The site on this target, a cystatin domain-containing protein, posed a mixed chemical problem. Greasy side chains sat among glycine-containing loops and acidic groups, so a binder had to cover nonpolar surface while offering partners to exposed backbone and charge. The starting design was a helical minibinder of 93 residues. All complexes here were modeled, so both structures and binding outcomes are predictions rather than measurements.

Target sequence: MGKEYRVVFVLFLALALRIAEAEKPLVGGTESISVDDSKVKKLAESVMKKINEELTGERALILVEIEEATSKIVSGTSYFLRLKVGESNCLKQELSQNCRVDESRPHKACHADIWERLWLKITEIKYSCDK

Starting binder: SFERILEELKRRIQFDLDEEKRQFRREFEEAKRSGDPRRVEEAYDRLKRRLDEKIRRALRELDPGFRPSPAQRQEIYRIRNQAIQRIEREVFQ

A model of the two together, with the target as the first chain:
């Protein structure tokens, strides 16, 4: 008799724990995005434009590779990009599709946070590049 | 199968998308009128919670013992986030 109500209690507790676990929110986790995604490519272009306008140096920097892209829904969407960037054979004013990476110089790692809020029509870009 | 689960999640979200859009628009407009940016964040949090609950309920019904792998969880987040972004585009156009 007493062992049967203990079994029922354990089963009820196990069910309650499963219900609690099942009720946990799928917290708005960071999602991976394909680096080939058209939105990711457009964001990377915007980041590279800002980098070339703001970082000191005469040589234009060009995107070698998008290494990683993620996003998170907050108030709007926050994107995080990890970029491989190289110095080019062009001055910044001469940047064109004909510019090539200077293979004699090392690539840089850059990271960018992009916050897109459509109701304000604002895209905020913050970036950091290794020396 | 996980592919069938994803298809069902997309279908259930799509079925309710207009109602979720109307609710988010209402909450966002109230938040905007208040001038308080925290109310905008709350509108987003409520939308996320409603979609997450719909997803969680669907998973329980389709496969009560299902525990998504990290990669499967990423696909589920993608579906939820794409729904939110579609709602954003339609509300803020």
């Amino acid at each position: 008799m007493g062992k049967e109500y203990r079994v029922v209690f354990v089963l009820f507790l196990a069910l309650a724990l499963r219900i609690a676990e099942a009720e946990k929110p799928l917290v708005g986790g960071t999602e991976s995005i394909s680096v080939d995604d058209s939105k990711v490519k457009k964001l990377a272009e915007s980041v590279m434009k800002k980098i070339n306008e703001e970082l000191t140096g005469e040589r234009a920097l060009i995107l070698v590779e998008i290494e990683e892209a993620t996003s998170k829904i907050v108030s709007g969407t926050s994107y995080f990009l990890r970029l491989k960037v190289g110095e080019s054979n062009c001055l910044k004013q001469e940047l064109s599709q004909n510019c090539r990476v200077d293979e004699s110089r090392p690539h840089k790692a850059c990271h960018a946070d992009i916050w897109e809020r459509l109701w304000l029509k604002i895209t905020e870009i913050k970036y950091s590049c290794d020396k | 199968s996980f592919e069938r689960i994803l298809e069902e999640l997309k279908r259930r979200i799509q079925f309710d998308l207009d109602e979720e859009k109307r609710q988010f628009r209402r909450e966002f407009e109230e938040a905007k009128r208040s001038g308080d940016p925290r109310r905008v964040e709350e509108a987003y949090d409520r939308l996320k919670r409603r979609l997450d609950e719909k997803i969680r309920r669907a998973l329980r019904e389709l496969d009560p013992g299902f525990r998504p792998s990290p990669a499967q969880r990423q696909e589920i987040y993608r579906i939820r986030n794409q729904a939110i972004q579609r709602i954003e585009r339609e509300v803020f156009q």

Binder helices 2 and 3 supplied most of the starting interface, reaching from target Glu21 through Ser32, across the Ile73 to Tyr79 hairpin, and out to Trp119. Each mutant was built on the best design so far and compared with it.

## Mutant 1: E41G, R56I, E88D

These changes were predicted to weaken binding. In helix 2, binder Arg56 had hydrogen-bonded to the backbone of target Ala22 and Lys24, which isoleucine's side chain cannot do. Binder Glu41 and Glu88 had only grazed the target. The mutant could not be placed reliably, and no single change could be blamed.

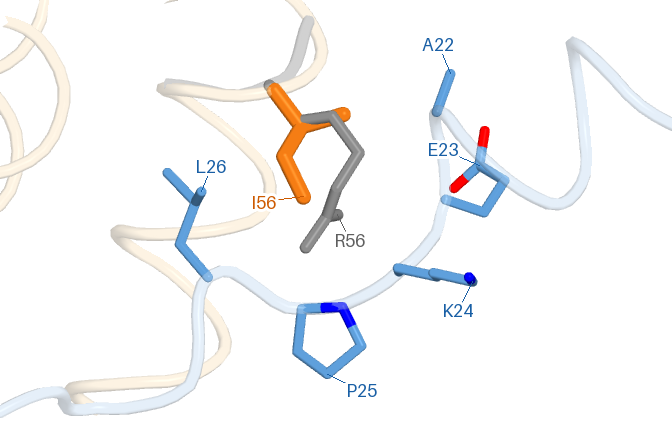
R56I, laid onto the earlier design's pose near target Ala22 to Leu26, with the old side chain gray, the new one orange and target residues blue. In every panel, a dashed line is a polar contact in that particular model; the text follows the consensus of the predictions, so the two can differ.

## Mutant 2: F28L, I55L

Weaker binding was predicted for F28L with I55L. Binder Phe28, in helix 1, had rested against target Trp119, and binder Ile55 against target Leu26. Both replacements were still hydrophobic, so shape may have mattered, although the modeled placement was uncertain.

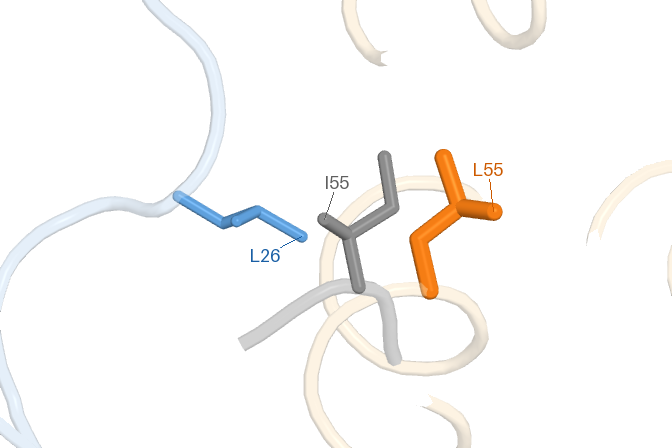
I55L beside target Leu26.

## Mutant 3: Y44Q

Y44Q alone was predicted to be damaging. From helix 2, binder Tyr44 had covered target Ile73, Val74, Ser75, Gly76 and Trp119. No dependable complex emerged with glutamine, which probably could not replace that broad ring surface.

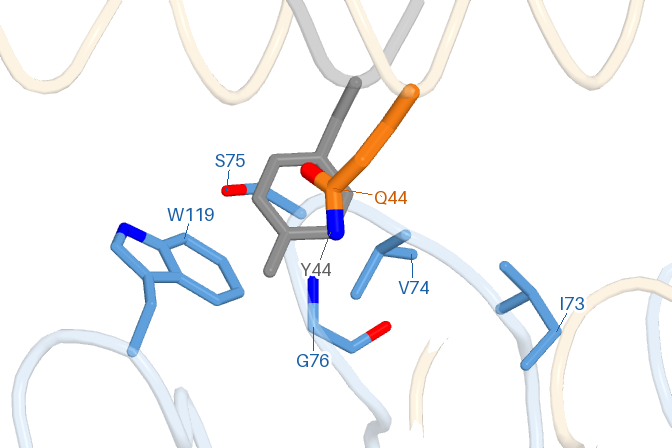
Y44Q near target Ile73 to Gly76 and Trp119.

## Mutant 4: V40I, E41N

This pair in helix 2 was predicted to strengthen binding. Binder Ile40 kept valine's contact with target Trp119, offering the indole a larger nonpolar partner. Binder Asn41 hydrogen-bonded to target Ser75, which glutamate had only brushed. Either could have contributed, and both were carried forward.

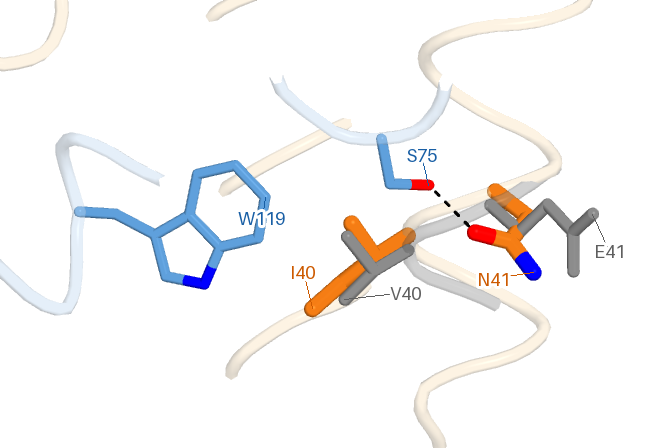
V40I and E41N with target Ser75 and Trp119.

## Mutant 5: Y44H, R49L

The prediction for Y44H with R49L was much weaker binding. Binder Tyr44 had by now added a hydrogen bond to the backbone of target Gly76, whereas binder Arg49 had no consistent partner. The smaller, more polar histidine was therefore the likelier cause, though the complex was too uncertain to confirm it.

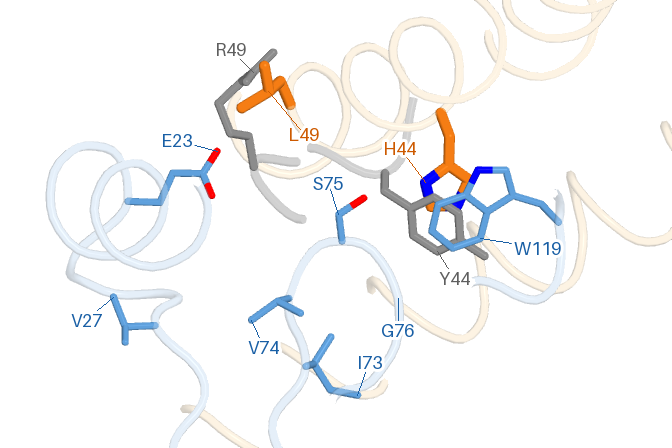
Y44H and R49L, with target residues including Glu23, Val27, Ile73 to Gly76 and Trp119.

## Mutant 6: N41E

N41E was predicted to be tolerated, leaving binding about the same. The restored binder glutamate lay against target Val74 and gave up the hydrogen bond to target Ser75. That bond thus seemed dispensable, pointing to V40I as the main source of the earlier gain. Asn41 stayed in the binder.

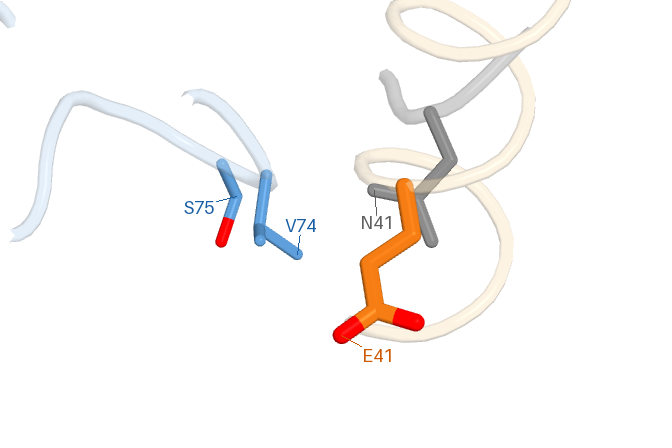
N41E beside target Val74 and Ser75.

## Mutant 7: I76L, R80K, N81D

Together, these helix 3 changes were predicted to weaken binding. Binder Ile76 and Arg80 had only skimmed the target, but binder Asn81 had touched target Ile73 and hydrogen-bonded to the backbone of target Gly29. Aspartate removes a donor and adds charge beside a greasy side chain, a plausible cost that the unreliable model could not establish.

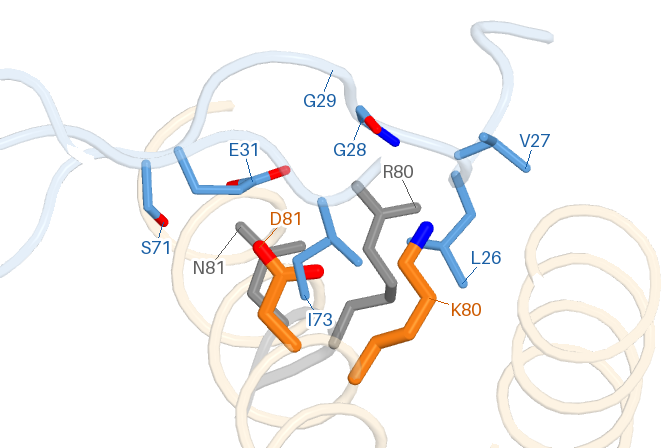
N81D and R80K near target Leu26 to Gly29, Glu31 and Ile73.

## Mutant 8: Y44V, D52W, I84M

This combination was predicted to be highly damaging. Valine removed the ring and hydroxyl of binder Tyr44. Bulky tryptophan replaced binder Asp52, which had hydrogen-bonded to the backbone of target Leu26, and methionine replaced binder Ile84 against target Ile73. No credible arrangement was found, and the effects could not be separated.

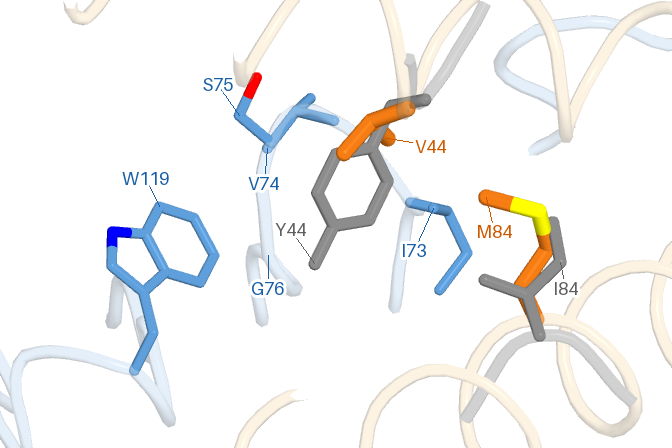
Y44V and I84M, laid onto the earlier design's pose near target Ile73 to Gly76 and Trp119.

## Mutant 9: D52N, R56I, Q82R

These changes were predicted to strengthen binding greatly. Binder Arg82, in helix 3, formed a salt bridge with target Glu31, where glutamine had made no lasting contact. Binder Ile56 traded arginine's backbone hydrogen bond to target Lys24 for packing against target Glu23 and Leu26. Binder Asn52 still touched Leu26 but lost aspartate's hydrogen bond, and binder Lys48 stopped packing against target Ile73.

Charge pairing and nonpolar cover apparently outweighed the losses, and all three changes were kept. R56I had also been in mutant 1, so its effect was evidently bound up with the accompanying changes.

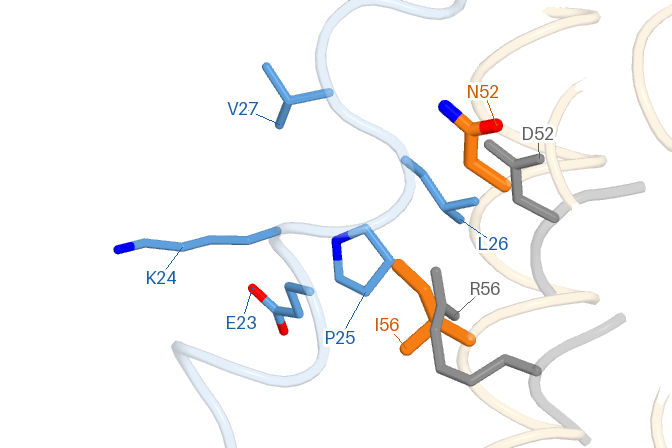
R56I and D52N near target Glu23 to Val27.

## Mutant 10: F28V, I76K, R82H

Binding was predicted to weaken sharply with this set. Binder Val28 no longer held target Trp119, binder His82 lost the salt bridge to target Glu31, and binder Lys76 found no partner. The binder shifted, bringing its Asn81 against Glu31, but its Asn52 and Ile55 left target Leu26 and its Tyr44 lost the bond to target Gly76. Losing separate anchors together may have loosened the whole interface.

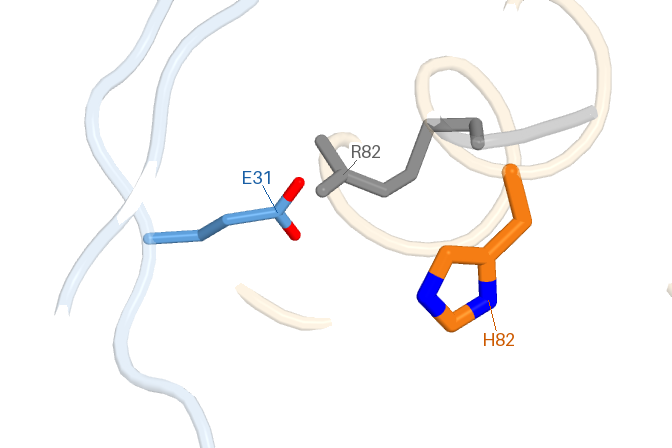
R82H beside target Glu31.

## Mutant 11: K48I

By itself, K48I was predicted to be very damaging. Binder Lys48, in helix 2, had hydrogen-bonded to the backbone of target Ile73, which the new isoleucine scarcely reached. Binder Tyr44 also lost target Val74, and binder Gln85 its bond to target Thr77. A new bond from binder Arg80 to the backbone of target Leu26 did not compensate. Lysine's long reach and amine probably steadied the binder on the hairpin.

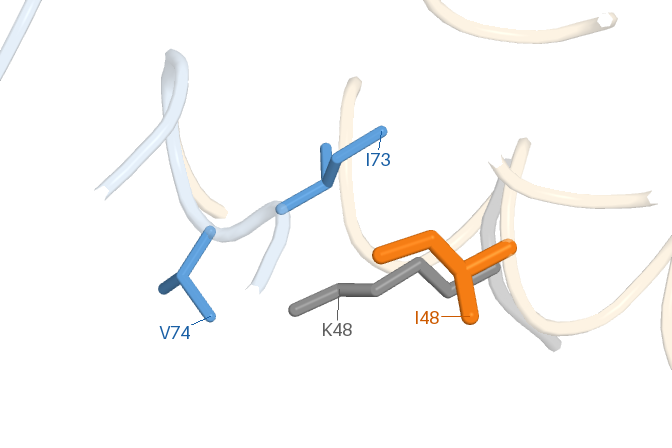
K48I near target Ile73 and Val74.

## Mutant 12: K48I, I56L

K48I with I56L was predicted to weaken binding severely. The binder again lacked its lysine's bond to target Ile73, while leucine reshaped the side chain facing target Glu23 and Leu26. The placement was unresolved, and since K48I alone had been so costly, little could be learned about leucine.

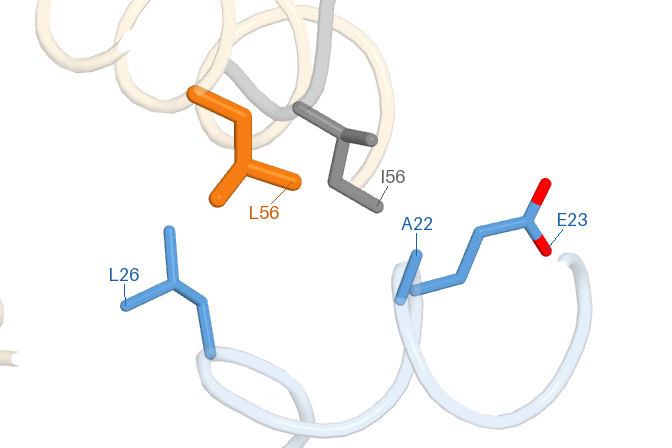
I56L near target Ala22, Glu23 and Leu26.

## Mutant 13: I56V, Q74E, Q85F

A large loss of binding was predicted for this trio. Binder Gln74 had hydrogen-bonded to the backbone of target Thr30 and Ser32, and glutamate would bring negative charge beside target Glu31. Phenylalanine could not reproduce binder Gln85's bond to target Thr77, and valine shortened binder Ile56. Without a trustworthy complex, each remained only a possible cause.

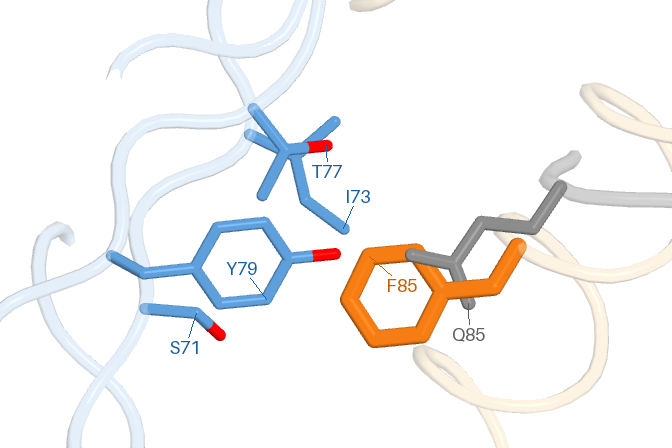
Q85F near target Ser71, Ile73, Thr77 and Tyr79.

## Mutant 14: F28S, E88K

This pair was predicted to weaken binding markedly. Serine removed the binder ring that had met target Trp119, and lysine reversed a binder charge lying loosely near target Gly76, Thr77 and Leu118. The binder's position was uncertain. Every replacement of its Phe28 had fared poorly, though always alongside other changes.

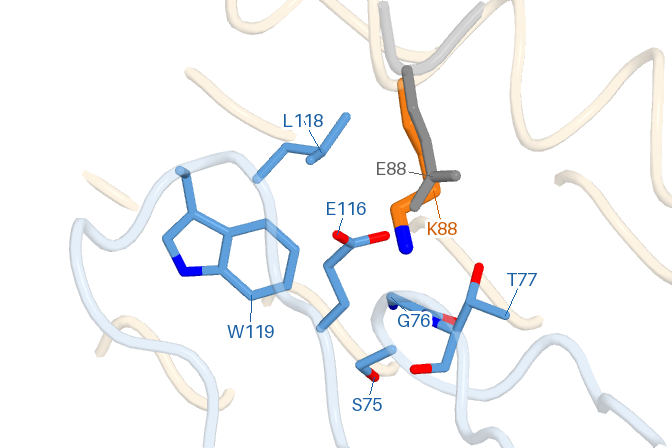
E88K, laid onto the earlier design's pose near target Gly76, Thr77, Leu118 and Trp119.

## Mutant 15: Y44W, R60E

Y44W with R60E was predicted to be damaging. Binder Trp44 kept most of tyrosine's contacts but lost target Val74 and the hydrogen bond to target Gly76, while binder Ile40 came off target Trp119. Binder Glu60 gained a salt bridge to target Arg18, where arginine had been unengaged, and binder Lys48 and Glu88 gained contacts with target Ile73 and Leu118, respectively. The larger ring may have disturbed more than these additions repaid.

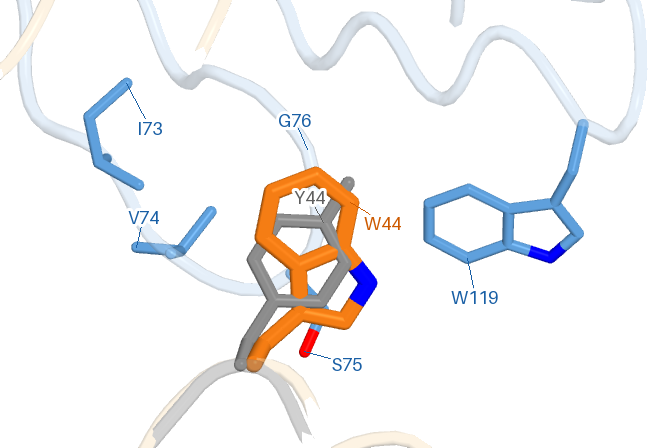
Y44W against target Ile73 to Gly76 and Trp119.

## Mutant 16: R78N

The single change R78N was predicted to weaken binding greatly. From helix 3, binder Arg78 had formed a salt bridge with target Glu31 and a hydrogen bond to the backbone of target Ser32. Short, neutral asparagine probably could replace neither, and the model settled on no convincing complex.

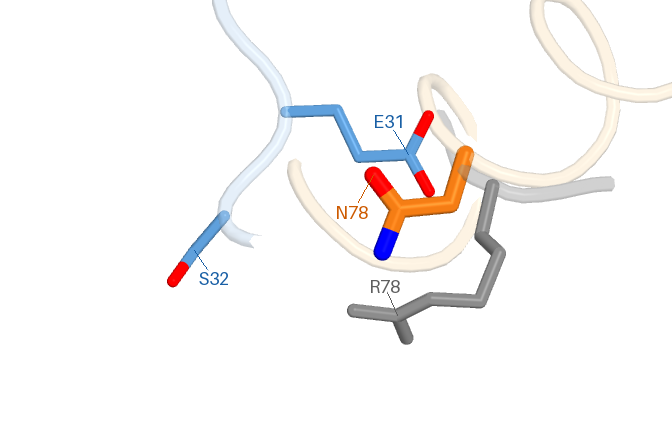
R78N near target Glu31 and Ser32.

## Mutant 17: Y77L

Y77L was predicted to be advantageous. Binder Leu77, in helix 3, kept tyrosine's contacts with target Leu26 and Gly29 and added target Thr30 and Glu31. The hydrogen bond to the backbone of target Val27 was lost, suggesting that a compact fit against this loop mattered more. The change was kept.

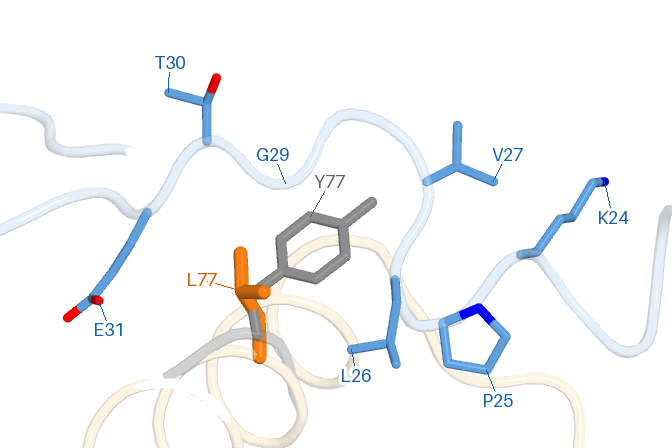
Y77L against target Leu26, Gly29, Thr30 and Glu31.

## What the target asked of a binder

Mutant 17 was the best design overall, carrying V40I, E41N, D52N, R56I, Y77L and Q82R. Its interface was modeled with confidence, and it was predicted to bind far more strongly than the starting design.

Final binder: SFERILEELKRRIQFDLDEEKRQFRREFEEAKRSGDPRRINEAYDRLKRRLNEKIIRALRELDPGFRPSPAQRQEILRIRNRAIQRIEREVFQ

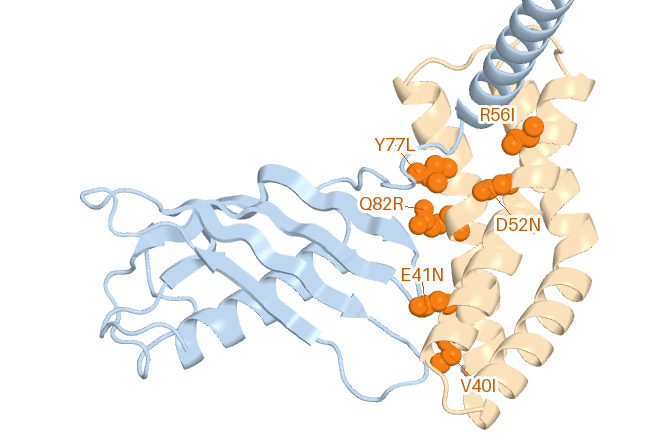
The final complex, with the target pale blue, the binder pale orange and side chains that differ from the start as orange spheres.

At the target's hairpin and Trp119, the predictions favored binder Tyr44 for its ring and backbone hydrogen bond, Lys48 for its reach to target Ile73, and Ile40 for nonpolar cover, probably helped by Phe28. Binder position 41 accepted either asparagine or glutamate.

Along the target loop from Leu26 to Ser32, they favored compact, hydrophobic Leu77 on the binder and positive charge facing target Glu31. The evidence was direct for binder Arg78, whereas Arg82, Asn52 and Ile56 were supported only as a group.

The predictions argued against replacing binder Tyr44, shortening Lys48 into a hydrophobe or neutralizing Arg78. Less certainly, they discouraged shrinking Phe28 or putting acids at binder positions 74 and 81, close to target Glu31.